# Substitutions in a minibinder against a head-to-tail stopper

The starting design is a helical minibinder of 83 residues, which rests its first and third helices against the head-to-tail stopper protein from Eubacteriales. All structures here are computed models of the two proteins together, and every binding outcome is a prediction drawn from them, not a measurement.

Target sequence: MLGADKTVTITHFGYDSDTDTDVEITRTLRGCSWYGKNKASAGATGLHPVRVYQCRIPEEAVSGSPLEIATGDKITCGDITATVLDWHDNRGRPSPHWYVEAS

Starting binder sequence: SSLADIQLEQLIRQIEDYVGEGMDDANIDHAAFVRQIQQFIRQLQQFMGLVGPRNQRRIRKIIRDLREDIRDIEAFMRRKANQ

Predicted starting complex, target first:
Amino acid sequence: MLGADKTVTITHFGYDSDTDTDVEITRTLRGCSWYGKNKASAGATGLHPVRVYQCRIPEEAVSGSPLEIATGDKITCGDITATVLDWHDNRGRPSPHWYVEAS
Amino acid sequence: SSLADIQLEQLIRQIEDYVGEGMDDANIDHAAFVRQIQQFIRQLQQFMGLVGPRNQRRIRKIIRDLREDIRDIEAFMRRKANQ
Repeated sequence: MLGADKTVTITHFGYDSDTDTDVEITRTLRGCSWYGKNKASAGATGLHPVRVYQCRIPEEAVSGSPLEIATGDKITCGDITATVLDWHDNRGRPSPHWYVEAS
Repeated sequence: SSLADIQLEQLIRQIEDYVGEGMDDANIDHAAFVRQIQQFIRQLQQFMGLVGPRNQRRIRKIIRDLREDIRDIEAFMRRKANQ
């Protein structure tokens, strides 16, 4: 996978009904790709540039428990932390992976 | 930075966008996708004599990753042909 030499951290925000508490579940994934792009986004005053990050998590980077990810989760690579906007299960592709888009 | 460094950055971004979108596209023509990746490798190799050591290492790493992607796509094509 092109550029798959990054370590990313996903912080998933959940609720533990057994303890009636909010929890943060942090997971570190090695061998991911991470790219930053400027995309046009519609706002109140028209189109403006937004910095968007694309992360591809190879299937083999996820061991043990299944990957938990949701819109609103945090994803960190290096000094950059972004909020997950969208994700796709791409395990049917030539290089099986999860796609994550964050900003 | 030099003109070659600027042109290299533009090429690398083009490669990242094309390969990323193509790997995500279930309906892409995979043979054409491999041919275009091979053409990107040839274009990257043309920069080796024009850029400094940091960018040369970067090019070598990108070419390695692209060759791995070609192997993955060709293996995928063989699996599909046997279904």

On the binder's helix 1, E16 lies against the target's Y35, D17 forms a salt bridge with K37, V19 touches L2, and M23 covers P94 and S95. Binder D24 pairs with the target's R56 and hydrogen bonds to N90 and H97, with a backbone hydrogen bond to R93.

Helix 3 meets the target's N-terminus. Binder K61 pairs with D5, L66 touches L2, and D65 and D69 hydrogen bond to the backbone of M1, L2 and G3. Further along, binder I73 and F76 lean on the target loop carrying R93 and P94.

Each design is built on the current lead and compared with it, beginning with the starting design.

## D69W

Would you keep the D69W variant or drop it?

Drop it; predicted binding suffers badly. Binder D69, on helix 3, hydrogen bonds to the backbone of the target's M1 and L2. Tryptophan is much bulkier and cannot accept those bonds, which may explain the loss. The model cannot place this variant with confidence, so its new contacts are unknown.

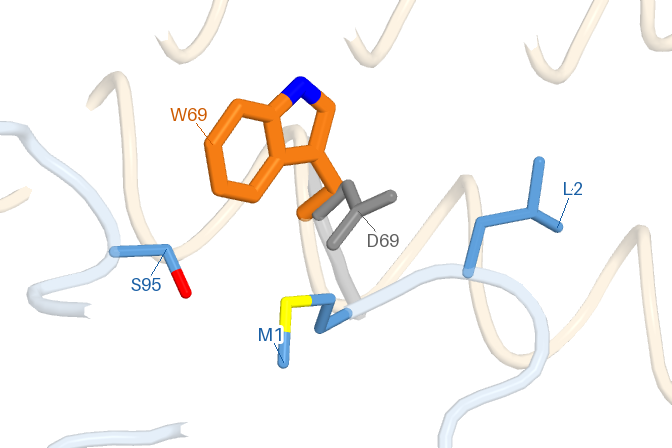
D69W beside target M1, L2 and S95, with the old side chain in gray, the new one in orange and the target's residues in blue. Only one of the repeated predictions is pictured each time, with dashes for its possible hydrogen bonds; only those that persist from model to model count as bonds in the text.

## D65L

Would D65L be a step backward for this binder?

Yes, modelled binding worsens sharply. Binder D65, a turn earlier on helix 3, touches the target's L2 and hydrogen bonds to the backbone of G3. Leucine still touches L2 but cannot make the bond. Binder D69 also loses its bond to M1, and K61 no longer packs against D5, suggesting that the aspartate helps seat the whole N-terminal segment.

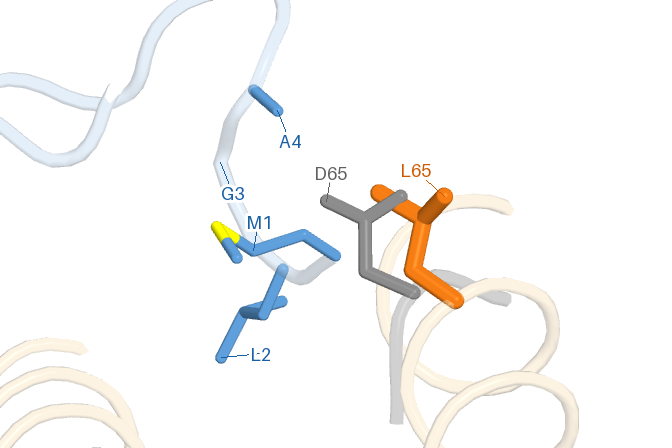
D65L with target M1, L2, G3 and A4.

## D24E/A26S

Does D24E/A26S impair binding to the target?

Yes, binding is predicted to be impaired. On helix 1, the longer E24 keeps the hydrogen bonds to the target's N90, H97 and R93 and reaches Y99, but gives up the salt bridge with R56. In the binder's next loop, S26 only grazes R93, as alanine does. The lost salt bridge is a plausible cause, though the substitutions cannot be judged separately.

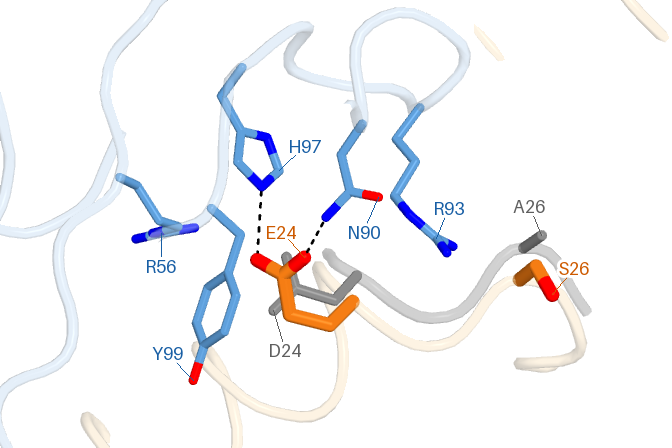
D24E/A26S with target R56, N90, R93, H97 and Y99.

## A26D

Can you tell me whether the A26D variant gains or loses affinity?

It loses computed affinity. Where the binder's loop alanine hardly reaches the target's R93, aspartate lies against it and forms a salt bridge. That looks favorable, so the contacts do not explain the decline. An exposed charge pair may simply repay too little for the water it displaces.

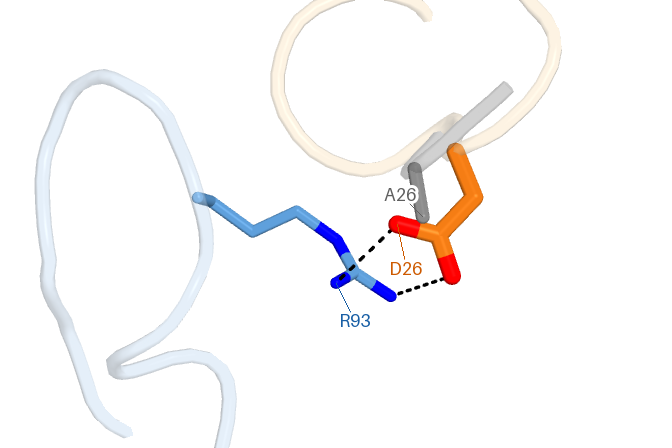
A26D beside target R93.

## M23E/A26F

Should I expect M23E/A26F to boost binding?

No, expect a steep decline. Binder M23, on helix 1, covers the target's P94 and S95. Glutamate abandons them for a salt bridge with R56 and a backbone hydrogen bond to R93, while F26 settles against R93. Binder D24 loses its bonds to R93 and H97, although D25 and D72 gain bonds to R93 and S95, respectively. Removing nonpolar cover and disturbing D24 could both be costly, but neither substitution is tested alone.

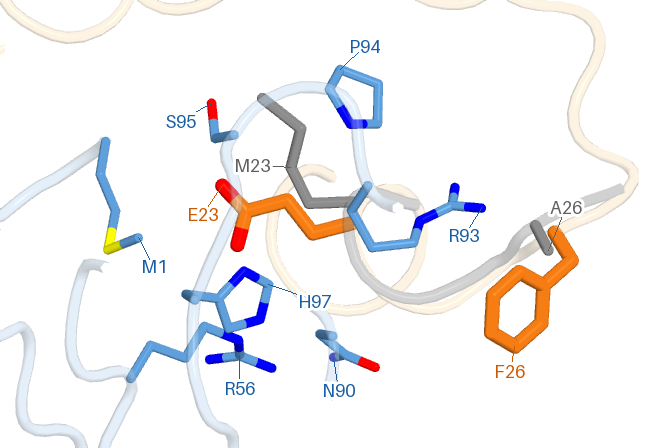
M23E/A26F with target M1, R56, N90, R93, P94, S95 and H97.

## E16Y

Would you keep E16Y or drop it?

Keep it; predicted binding improves. On helix 1, glutamate touches only the target's Y35, whereas tyrosine lies against both Y35 and L2. A broad, uncharged ring probably suits this largely nonpolar patch. The gain comes even as binder D24 trades its links to R56 and H97 for a hydrogen bond to H88. The E16Y design becomes the current lead.

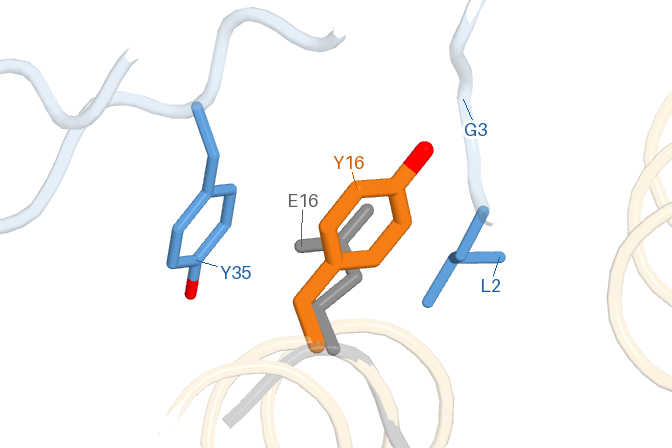
E16Y with target L2, G3 and Y35.

## D65V

Would D65V be a step backward?

Yes, binding worsens in the model. Valine touches the target's M1 and L2 but, like leucine, cannot hydrogen bond to G3. Binder E68 also loses a bond to the M1 backbone. Helix 1 gains salt bridges with K37 and R56, yet these apparently do not compensate for the polar contacts lost at the N-terminus.

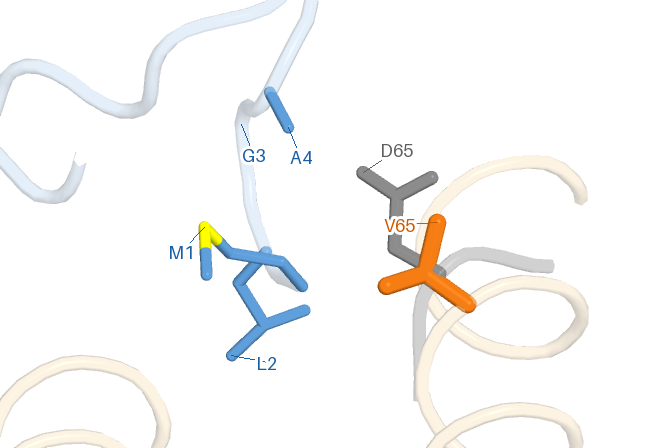
D65V with target M1, L2, G3 and A4.

## I62R

Does I62R impair binding?

Yes, it impairs predicted binding. Binder I62, on helix 3, only brushes the target's L2, and arginine does little more, brushing L2 and G3. It forms no salt bridge with the target's D5. These faint contacts leave the loss unexplained, though isoleucine may help support the binder's own fold.

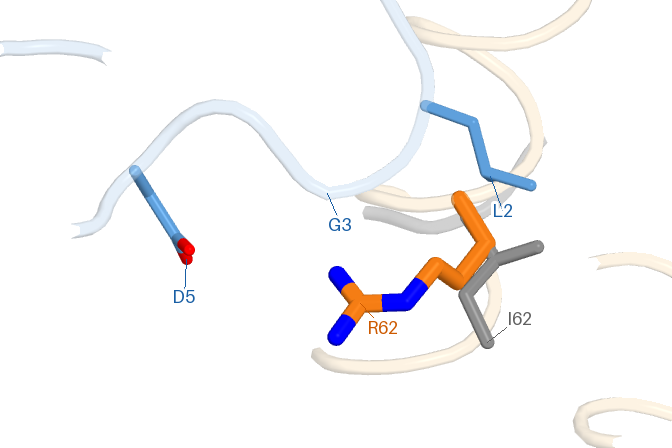
I62R with target L2, G3 and D5.

## D65E

Does the D65E variant gain or lose affinity for the target?

It is predicted to lose affinity. Glutamate preserves both the contact with the target's L2 and the hydrogen bond to G3, but its extra length brings its negative charge close to the target's D5. Repulsion is a likely cause. Together with the leucine and valine results, this suggests that position 65 needs a hydrogen bond acceptor with a short reach.

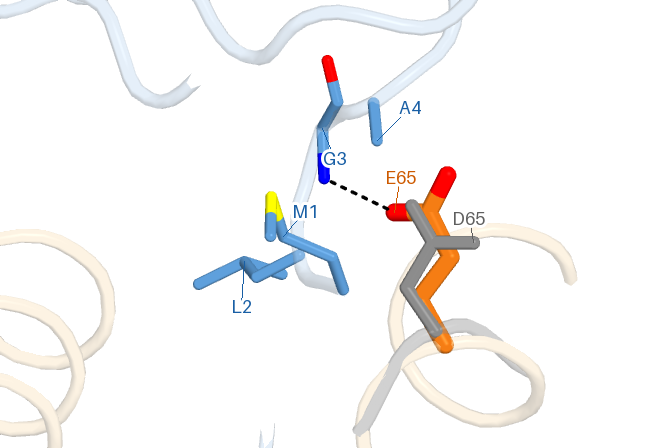
D65E with target M1, L2, G3 and A4.

## Y16M

Should I expect Y16M to boost binding?

No, expect essentially no change. Methionine spans the target's L2 and Y35 as tyrosine does, while binder D24 returns from H88 to R56 and H97. A long nonpolar side chain seems to serve about as well as an aromatic ring here. The current lead retains Y16.

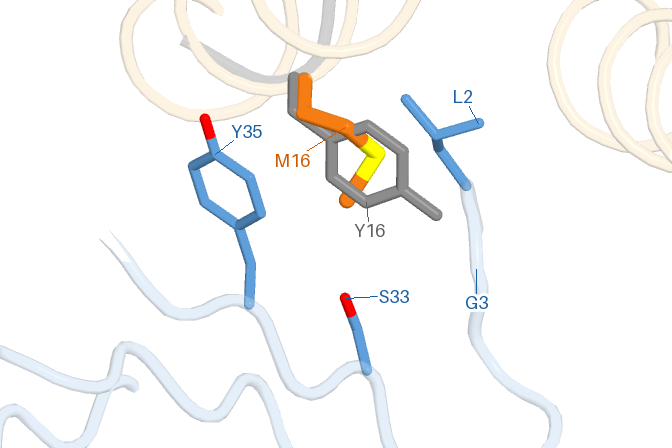
Y16M with target L2, G3, S33 and Y35.

## I15Y

Would you keep the I15Y variant or drop it?

Drop it; modelled binding suffers. Binder position 15, on helix 1, makes only glancing contact with the target's L2 as either isoleucine or tyrosine. Elsewhere, salt bridges to K37 and R56 appear, so the interface offers no clear reason for the decline. The larger ring might fit poorly among the binder's own helices.

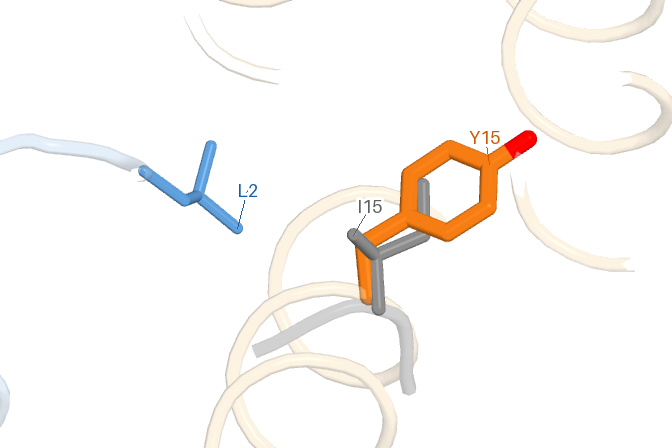
I15Y beside target L2.

## R13F/Y16S

Would R13F/Y16S be a step backward for this binder?

Yes, predicted binding worsens. On helix 1, R13 scarcely meets the target's Y35, and its phenylalanine replacement lies against K37. The small S16 still touches Y35 but no longer reaches L2. That fits the idea that position 16 should span both residues, although R13F may share responsibility.

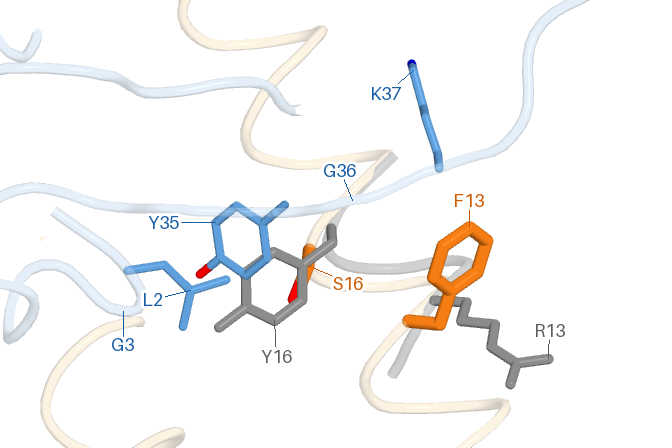
R13F/Y16S with target L2, G3, Y35, G36 and K37.

## D72L

Does D72L impair binding to the target?

No, it improves computed binding. Binder D72, on helix 3, sits at the fringe of the target's P94 and S95, while leucine packs against S95. Replacing a charge that has no partner there with a nonpolar side chain probably makes this loop easier to cover, even though binder E68 loses its bond to M1. The current lead now carries E16Y/D72L.

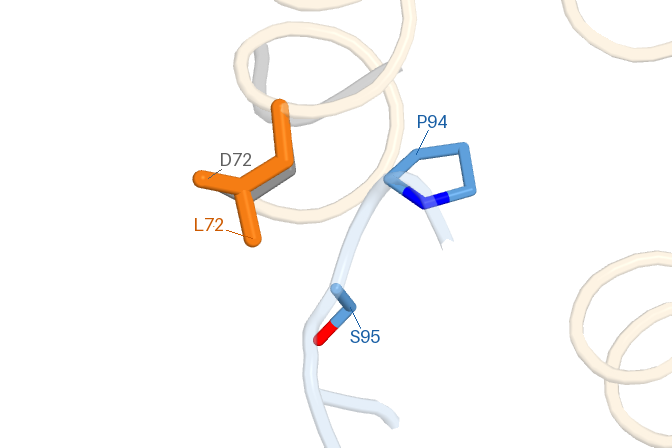
D72L with target P94 and S95.

## F33L/I73V

Can you tell me whether F33L/I73V gains or loses affinity?

It gains predicted affinity. Binder position 33, on helix 2, has no lasting target contact before or after, and V73 on helix 3 rests on the target's P94 as isoleucine does. Binder A26 now lies against R93, while D24 loses its bond to N90 and D69 its bond to L2. The contacts do not readily explain the gain. Smaller side chains may let the helices settle differently, but neither substitution can take the credit alone. Both join the current lead.

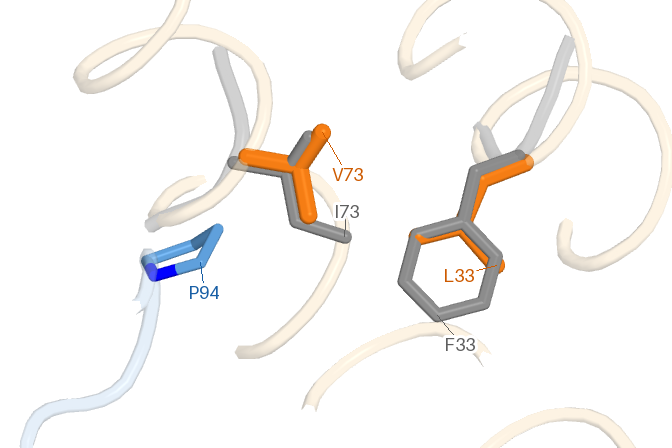
F33L/I73V, showing target P94.

## G20W/D65L

Should I expect G20W/D65L to boost binding?

No, expect a large drop. On helix 1, G20 barely reaches the target's R56, whereas tryptophan presses against L2, Y35 and R56 and hydrogen bonds to the L2 backbone. Meanwhile, L65 forfeits the bond to G3, binder D69 loses its bond to M1, and D17 loses its salt bridge with K37. D65L alone is very damaging in the starting design and could account for this, leaving the effect of G20W uncertain.

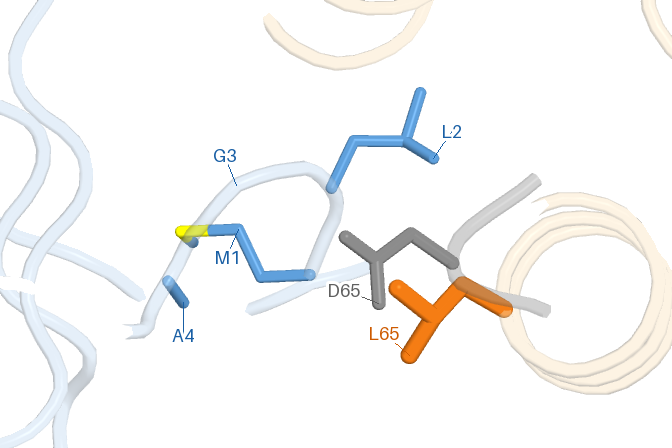
The D65L substitution of this pair, with target M1, L2, G3 and A4.

## A26E/F76Y

Would you keep the A26E/F76Y variant or drop it?

Either way; predicted binding hardly shifts. In the binder's loop, E26 keeps alanine's contact with the target's R93 and adds a salt bridge. On helix 3, Y76 covers R93 and P94 just as phenylalanine does. As with A26D, pairing with R93 brings no evident benefit, though the two substitutions could offset each other. The current lead stays unchanged.

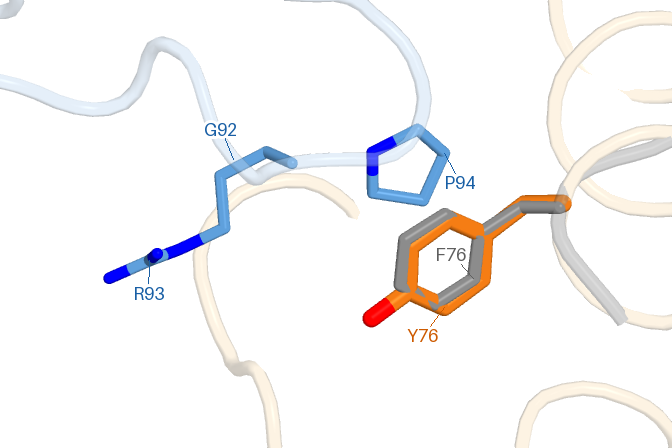
The F76Y substitution of this pair, with target G92, R93 and P94.

## What this target wants from a binder

The best design carries E16Y/F33L/D72L/I73V. It is predicted to bind far better than the starting design, and its interface is modelled with confidence.

Final binder sequence: SSLADIQLEQLIRQIYDYVGEGMDDANIDHAALVRQIQQFIRQLQQFMGLVGPRNQRRIRKIIRDLREDIRLVEAFMRRKANQ

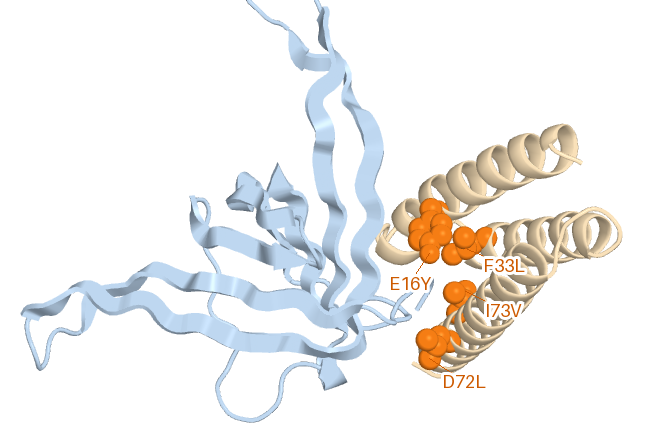
The final complex, with the target in pale blue, the binder in pale orange and the side chains that differ from the start as orange spheres.

At the target's N-terminus, the predictions favor aspartates at binder positions 65 and 69, which hydrogen bond to the backbone of G3 and M1. Beside them, they favor a large uncharged residue at 16, tyrosine or methionine, spanning the target's L2 and Y35. Binder V19 and L66 add cover for L2.

Along the target's R93 to S95 loop, the favored surface is mostly nonpolar, with binder M23, L72, V73 and an aromatic ring at 76. V73 is supported only together with L33. Binder D24 supplies polar contacts around R56, R93 and H97, while D17 and K61 pair with the target's K37 and D5, although those two binder positions are never varied.

The predictions argue against nonpolar or longer side chains at 65, tryptophan at 69, and the larger residues tried at the marginal positions 15 and 62. They also give no reason to add an acid at 26 just to pair with R93. A new contact appears most useful when it extends nonpolar cover and leaves the target's N-terminal backbone with its hydrogen bond partners.